Substitutions in a nanobody designed against a DUF4440 protein

The target is the DUF4440 domain-containing protein of Ditylenchus destructor.

Target sequence: MPLSQTEIDSLINDFIEKFDQGMAKHDAKALAELYHPHATFVTTGVKCDYGREAILKALKLFLESVPPLFKMHPELNVEAGNGEYLITRGYYTWKDATKRPYEIIFKKGSDGKYLAYHDEMGV

Starting nanobody, numbered sequentially along the chain: DVQLQESGGGLVQAGGSLRLSCAASGSSGRFLAMGWWRQAPGKEREFVARIFGGEYTDLADSVKGRFTISIDSAENTLALQMNRLKPEDTAVYYCFAILNEKYWGQGTQVTVSS

Here is the predicted structure of the unmutated complex.
């Protein structure tokens, strides 16, 4: 059964809130738990990390580098496969408001929860 | 293998300027971040400056207004312009870079005489 746009936006905003909070708290473990065990995390033009263990390490390194006031700004939220996937595209900002692109694909798990399955972030 | 090579250190009188450079090799792409730490004799290593994504800069309060960090000519070549140097800036300056690990250079000595 396809999701309504309101449901799609709500699910993605829940992720964004958790991600923004994890970034603000520098909580790499909380951030890594938002990812599917078989996820990929791409830092555009830099590297690709596969799996939750490698993503945790990548998030730790990312947090050591980040400016303050990280915030995600979605521009497009859609679903695919009758709710099997969610896709969000947009940009994130730092204190200086420089926009950098992101694209995240979520996959619905057997428990009905969505985890980030493919995450690409520009730097 | 990522390799970082610092240059530009030396002896300078108080009030003078130096420009440190850090050449990076062994990466096929850009680094997530690059920057500088320093260590004075008998003191803990301290943060000096960092550039994230080639654009966002962050400097320690002790050097704000005097030091400028930039990526020069290519995104893998880092510079630290140090103006109005003080004797307390005397230290070994280490370049660092972040990609899949943290990488450190061997350091370059900066000595500021009064």
């Amino acid at each position: 059964m396809p999701l309504s746009q309101t449901e799609i936006d709500s699910l993605i905003n829940d992720f964004i809130e958790k991600f923004d909070q994890g970034m603000a708290k520098h909580d790499a473990k909380a951030l890594a738990e938002l990812y599917h065990p078989h996820a990929t995390f791409v830092t555009t033009g830099v590297k690709c990390d596969y799996g939750r263990e490698a993503i945790l390490k990548a998030l730790k390194l990312f947090l050591e580098s980040v400016p303050p006031l990280f915030k995600m700004h979605p521009e497009l939220n859609v679903e695919a496969g009758n709710g099997e996937y969610l896709i969000t595209r947009g940009y994130y900002t730092w204190k200086d408001a420089t926009k950098r692109p992101y694209e995240i694909i979520f996959k619905k798990g057997s428990d009905g929860k969505y985890l980030a399955y493919h995450d690409e972030m520009g730097v | 293998d990522v390799q970082l090579q610092e240059s530009g250190g030396g002896l300078v009188q108080a009030g003078g300027s130096l420009r440190l450079s850090c050449a990076a090799s062994g990466s096929s792409g850009r680094f997530l971040a690059m920057g500088w730490w320093r260590q004075a004799p008998g003191k803990e290593r301290e943060f000096v400056a960092r550039i994230f994504g080639g654009e966002y800069t962050d400097l320690a309060d002790s050097v704000k207004g005097r030091f400028t960090i930039s990526i020069d000519s290519a995104e893998n070549t880092l510079a630290l312009q140090m103006n109005r140097l003080k004797p307390e800036d005397t230290a070994v300056y280490y370049c660092f870079a972040i990609l899949n690990e943290k990488y450190w250079g061997q350091g370059t000595q900066v000595t500021v005489s009064s």

All structures and effects on binding described here are computed predictions, and none is measured.

1. The first round tests L32F in the binder's CDR1, where leucine rests against target F62 and S65. Predicted affinity is lower, and the starting design remains the running best. The variant cannot be placed reliably on the target, so it is only a conjecture that the ring is too bulky for this helical surface.

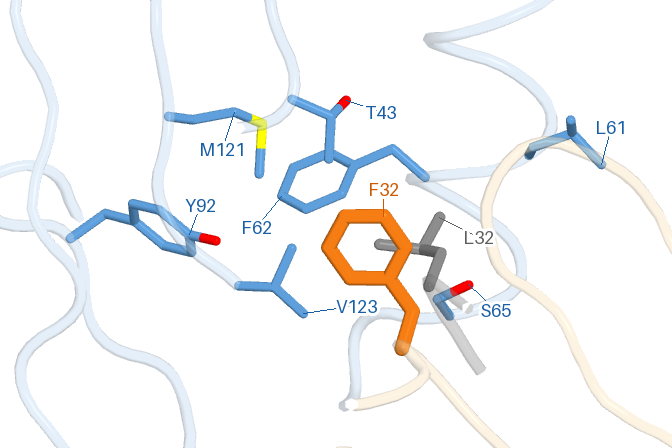
L32F, with the old side chain in gray, the new one in orange, and target residues including F62, S65 and V123 in blue. In every panel, a dashed line is a polar contact in that particular model; the text counts only contacts that most of the models share.

2. G54I adds a branched side chain to a CDR2 glycine that has no consistent target contact. The substitution is predicted to be advantageous and is carried forward. I54 forms a hydrogen bond with target V123, backbone to backbone, while binder R30 gains contact with target V46 and binder L32 leaves target S65. Because the new bond uses main-chain atoms, isoleucine may act by restricting the loop to a suitable shape.

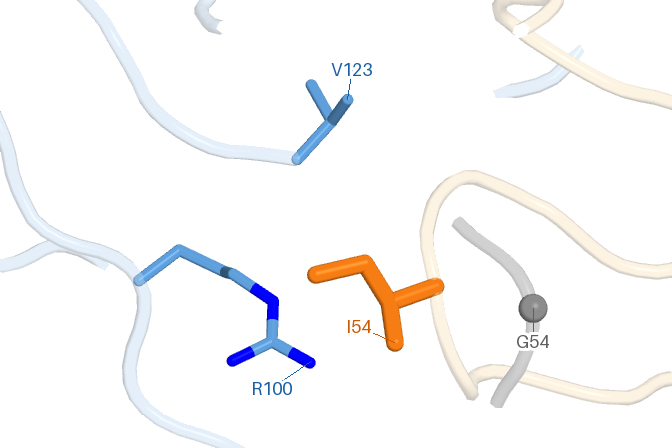
G54I beside target R100 and V123.

3. Y56G removes a CDR2 ring that lies against target P67, W94 and D96. The variant is predicted to bind worse than the running best. Glycine only grazes target D96 and R100, and despite new contacts elsewhere, the backbone bonds to target G45 and V123 disappear. The ring probably helps seat the whole loop.

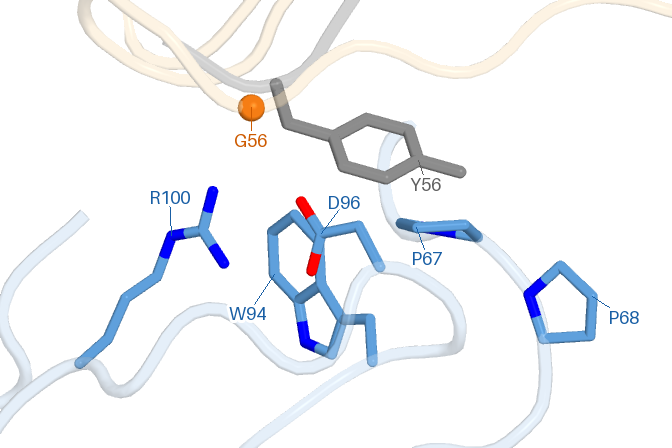
Y56G among target P67, W94, D96 and R100.

4. R50H replaces a CDR2 arginine in marginal contact with target E64 and S65. It is predicted to be damaging. Histidine settles against S65, but the backbone bond to target G45 and the salt bridge to target R100 are lost. Arginine's reach and charge may suit this helix end, where carbonyls and a glutamate favor a positive partner.

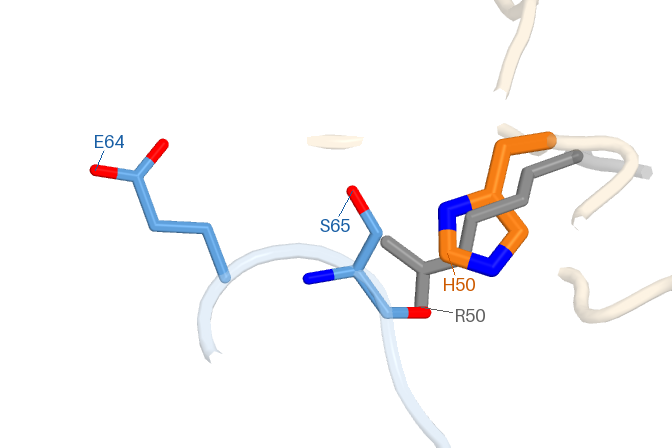
R50H next to target E64 and S65.

5. G53S gives a small polar side chain to a CDR2 glycine that brushes target V123. Predicted affinity falls. The binder shifts, gaining contacts with target S65, P67 and P68 but losing those with T44, G45 and V46, and serine itself finds no lasting partner. The loop may need glycine's small size or backbone freedom.

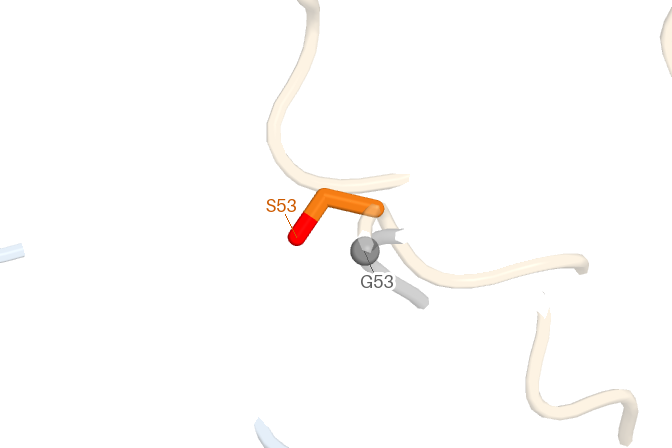
G53S, with the old binder laid onto the new pose and no target residue near enough to draw.

6. R50G strips away the CDR2 side chain at the edge of target E64 and S65. The variant is predicted to bind far worse, and the running best is unchanged. No dependable complex emerges to explain this, although glycine could loosen the binder's strand as well as remove its charge.

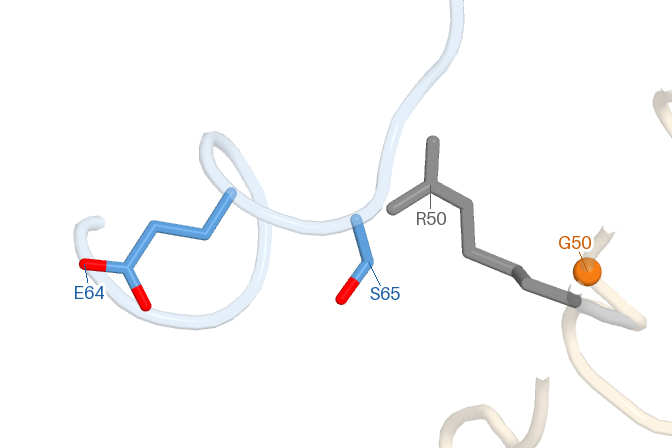
R50G with target E64 and S65.

7. F52L alters the CDR2 phenylalanine nestled among target F62, S65, V66, P67, W94 and V123. Predicted affinity is lower. Leucine keeps only S65 and W94, and the neighboring bonds to target V123 and R100 are lost. Hydrophobicity alone seems insufficient, since leucine fills less of this largely nonpolar site than a flat ring does.

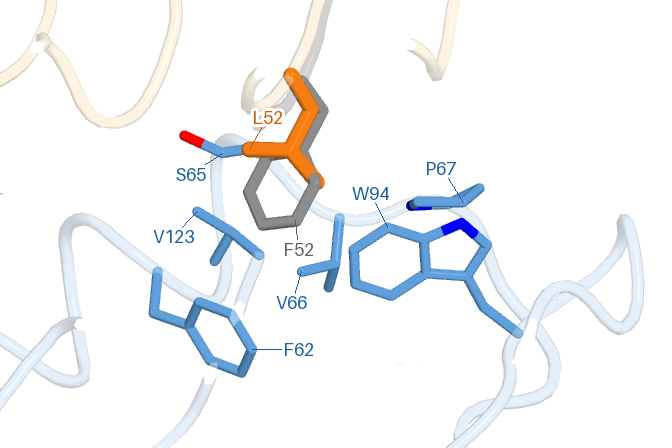
F52L surrounded by target F62, S65, V66, P67, W94 and V123.

8. Y56I puts an aliphatic side chain in place of the CDR2 tyrosine covering target P67, W94 and D96. The substitution is predicted to be severely damaging. The binder's placement becomes uncertain, leaving no contacts to interpret. A branched side chain plausibly cannot reproduce the broad face that tyrosine offers to proline and tryptophan.

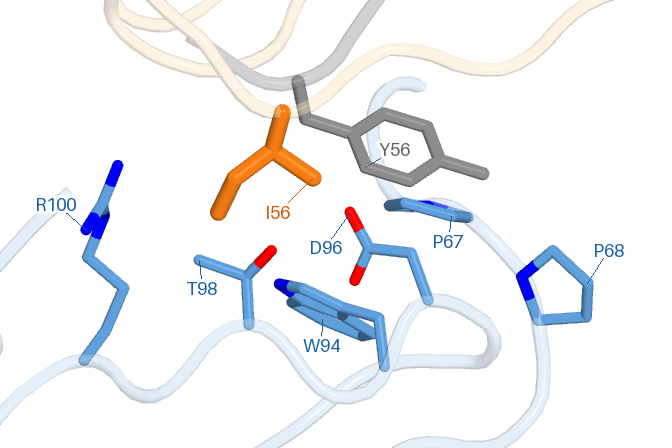
Y56I near target P67, W94 and D96.

9. F52Q introduces a polar amide where the CDR2 ring meets target F62, W94, V123 and the stretch from S65 to P67. Predicted affinity is far lower. Glutamine hydrogen-bonds to the backbone of target E64 and touches S65 and P67, but leaves F62, V66, W94 and V123. Binder R30 also loses target T44 to V46. The added polar bond appears to be poor compensation for the lost nonpolar burial.

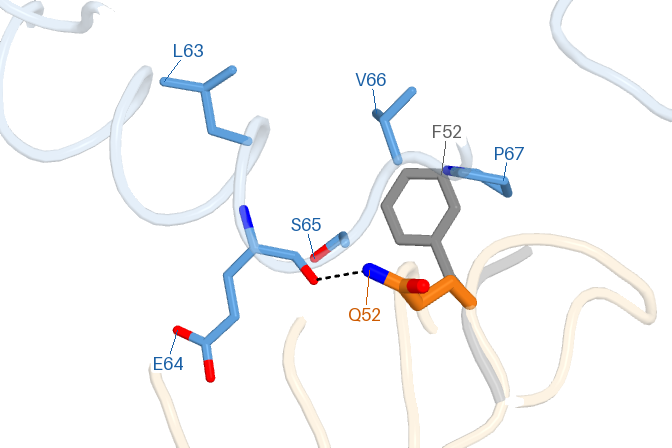
F52Q beside target L63 to P67, with the old binder laid onto the new pose.

10. Y56P exchanges the CDR2 tyrosine on target P67, W94 and D96 for proline. The variant is predicted to bind worse. Proline merely skims target T98 and R100, binder F52 loses target P67, and the backbone bond to target G45 breaks. As with glycine and isoleucine, the missing aromatic surface is a likely cause.

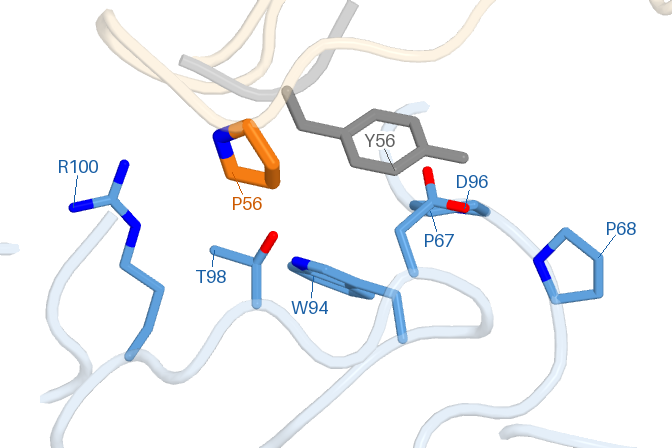
Y56P with target P67, W94, D96, T98 and R100.

11. L99K places a charge in CDR3, where leucine leans on target K47. Predicted affinity is higher, making G54I/L99K the running best. Lysine lies along target V46 and K47 and hydrogen-bonds to the V46 backbone, while binder R50 gains a bond to the backbone of target S65. Its long hydrocarbon stem probably preserves packing while its tip offers a hydrogen-bond donor, despite the like charge of K47.

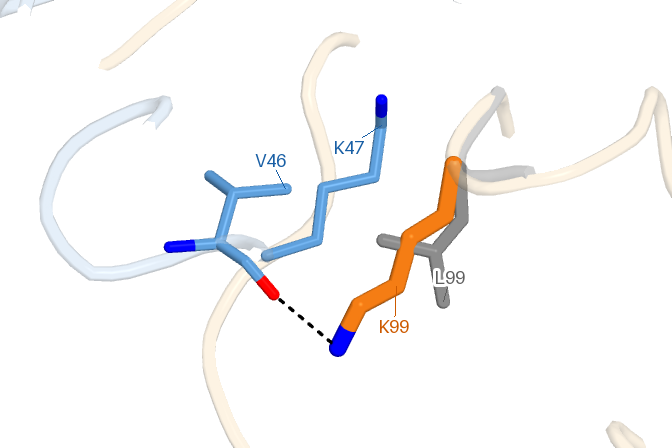
L99K against target V46 and K47.

12. G53V puts a branched side chain on the CDR2 glycine lightly touching target V123. It is predicted to be highly damaging, and no reliable binding arrangement is found. Taken with serine, the result suggests that this turn has little room for a side chain or needs a conformation that favors glycine.

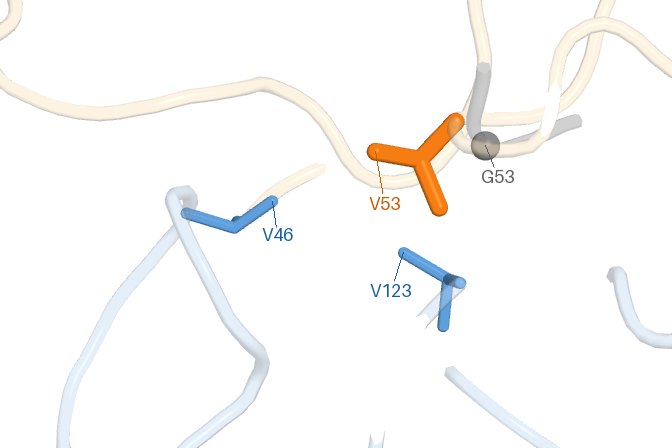
G53V near target V46 and V123, with the variant laid onto the earlier design's pose.

13. F52Y adds a hydroxyl to the CDR2 ring enclosed by target F62, S65, V66, P67, W94 and V123. The variant is predicted to bind much worse. Tyrosine retains S65 to P67 but loses F62, W94 and V123, and binder R30 parts from target T44 to V46. The site apparently cannot accommodate the hydroxyl, which fits a need for both phenylalanine's shape and its nonpolar character.

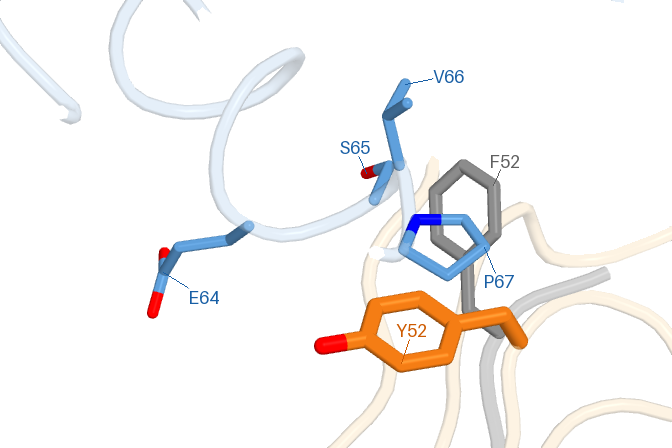
F52Y beside target E64 to P67, with the old binder laid onto the new pose.

14. R30K changes the CDR1 arginine that hydrogen-bonds to the backbones of target T44 and G45 and rests on V46. Predicted affinity drops sharply. Lysine keeps only the main-chain bond to G45, and the binder's hydrogen bonds to target S65 and V123 also vanish. Arginine's broad guanidinium group therefore seems to supply something that positive charge alone does not.

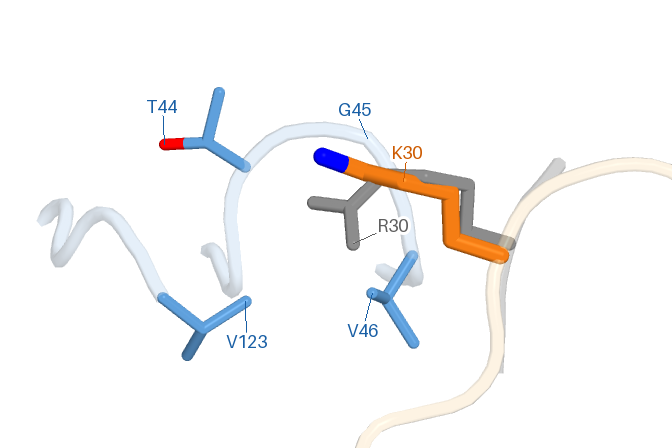
R30K with target T44, G45, V46 and V123.

15. E55D shortens the CDR2 acid that forms a salt bridge with target R100. The variant is predicted to bind better, and G54I/E55D/L99K becomes the running best. Aspartate maintains the bridge, and binder L32 regains target S65. The shorter, less flexible side chain may hold the same charge pair with less motion, though the contacts change too little to establish this.

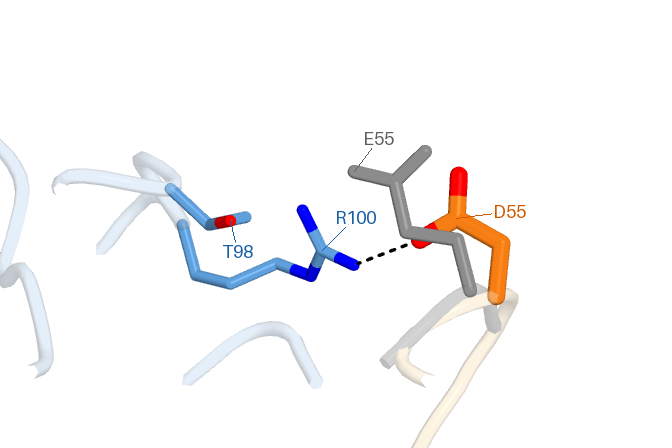
E55D next to target T98 and R100.

16. D58V makes a CDR2 position hydrophobic, replacing an aspartate with no persistent target contact. The substitution is predicted to be strongly damaging. Valine likewise finds no steady partner, yet binder R50 and I54 lose their hydrogen bonds to target S65 and V123. Direct contacts do not explain this, and aspartate may instead support CDR2 from within the binder.

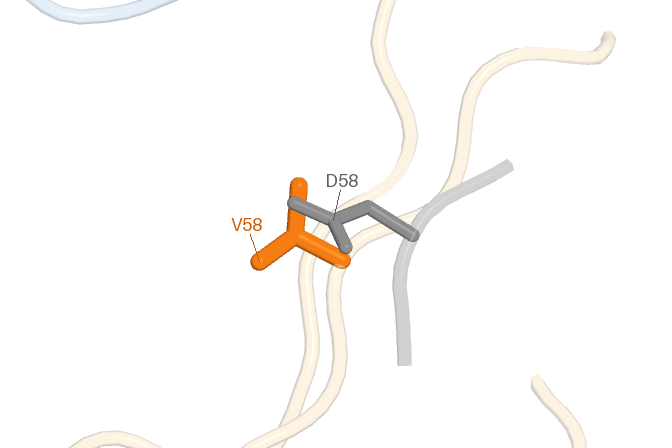
D58V, with no target residue close enough to draw.

17. Y56P is now tested with L99K and E55D present, the CDR2 tyrosine still lying on target P67, W94 and D96. Predicted affinity is much lower than for the running best. Proline makes no stable target contact, and the hydrogen bonds to target V123 and V46 are lost. The accumulated substitutions apparently do not relieve the dependence on this ring.

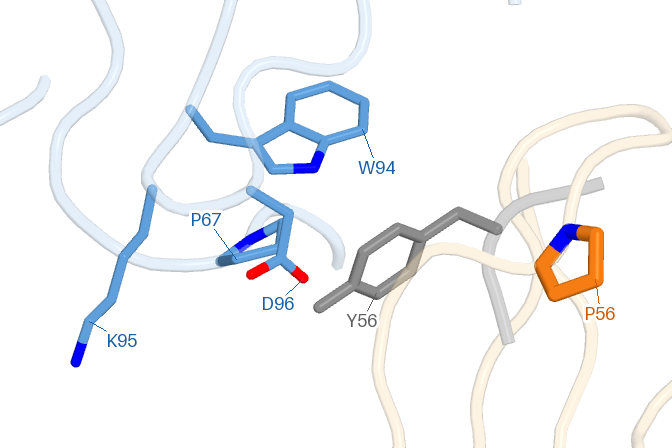
Y56P among target P67, W94, K95 and D96.

18. I54T substitutes threonine for the CDR2 isoleucine whose backbone bonds to target V123. The variant is predicted to bind far worse. The bond gives way to a glancing contact. Since threonine is also branched, branching alone seems inadequate, and isoleucine's nonpolar bulk may be what positions the backbone.

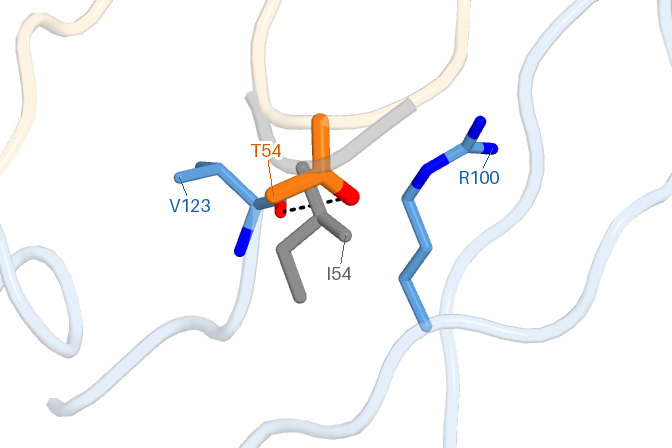
I54T beside target R100 and V123.

19. K99A truncates the CDR3 lysine that runs along target V46 and K47 and bonds to the V46 backbone. It is predicted to be very damaging. Alanine loses the bond and makes only faint contact with target V46, K47 and L61. Together with the leucine comparison, this suggests that both length and a polar tip are useful here.

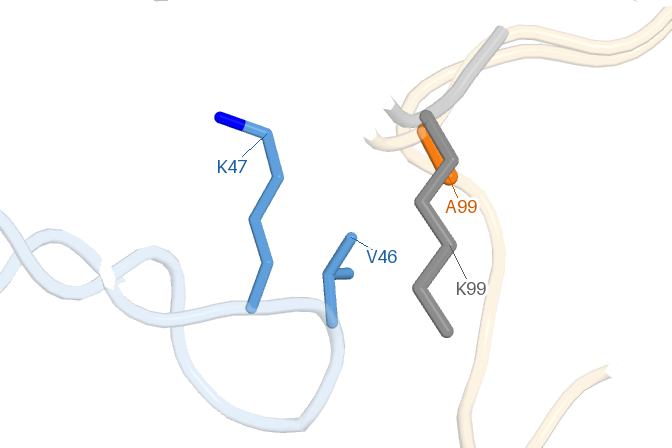
K99A with target V46 and K47.

The best design overall is G54I/E55D/L99K. It is predicted to bind far better than the starting nanobody, and its interface is modelled with confidence.

Final sequence: DVQLQESGGGLVQAGGSLRLSCAASGSSGRFLAMGWWRQAPGKEREFVARIFGIDYTDLADSVKGRFTISIDSAENTLALQMNRLKPEDTAVYYCFAIKNEKYWGQGTQVTVSS

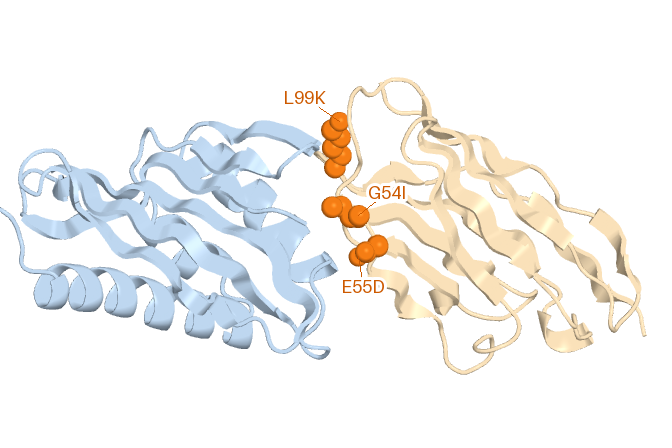
The final complex, with the target in pale blue, the binder in pale orange and the G54I/E55D/L99K side chains as orange spheres.

The predictions favor a binder built around two aromatic residues in CDR2. Position 52 calls for phenylalanine, which fills the site formed by target F62, S65 to P67, W94 and V123. Position 56 favors tyrosine over target P67, W94 and D96. Between them, the preferred residues are glycine at 53, isoleucine at 54 with its backbone bonded to target V123, and aspartate at 55 opposite target R100.

Around this core, the predictions favor long basic residues that bond to the target's backbone: binder R30 at target T44 and G45, binder R50 at target S65, and binder K99 at target V46. Leucine is preferred to phenylalanine at binder position 32, and binder D58 is worth keeping despite its lack of steady contact. Binder I98, N100 and K102 meet target L61, K57 and E64 respectively, but their importance is untested.

The changes to avoid, on these predictions, are removing either aromatic ring, adding polarity at 52 or 54, adding a side chain at 53, and shortening the basic residues at 30, 50 and 99. Chemical similarity is no guarantee against this target, since even F52Y and R30K are predicted to be highly damaging.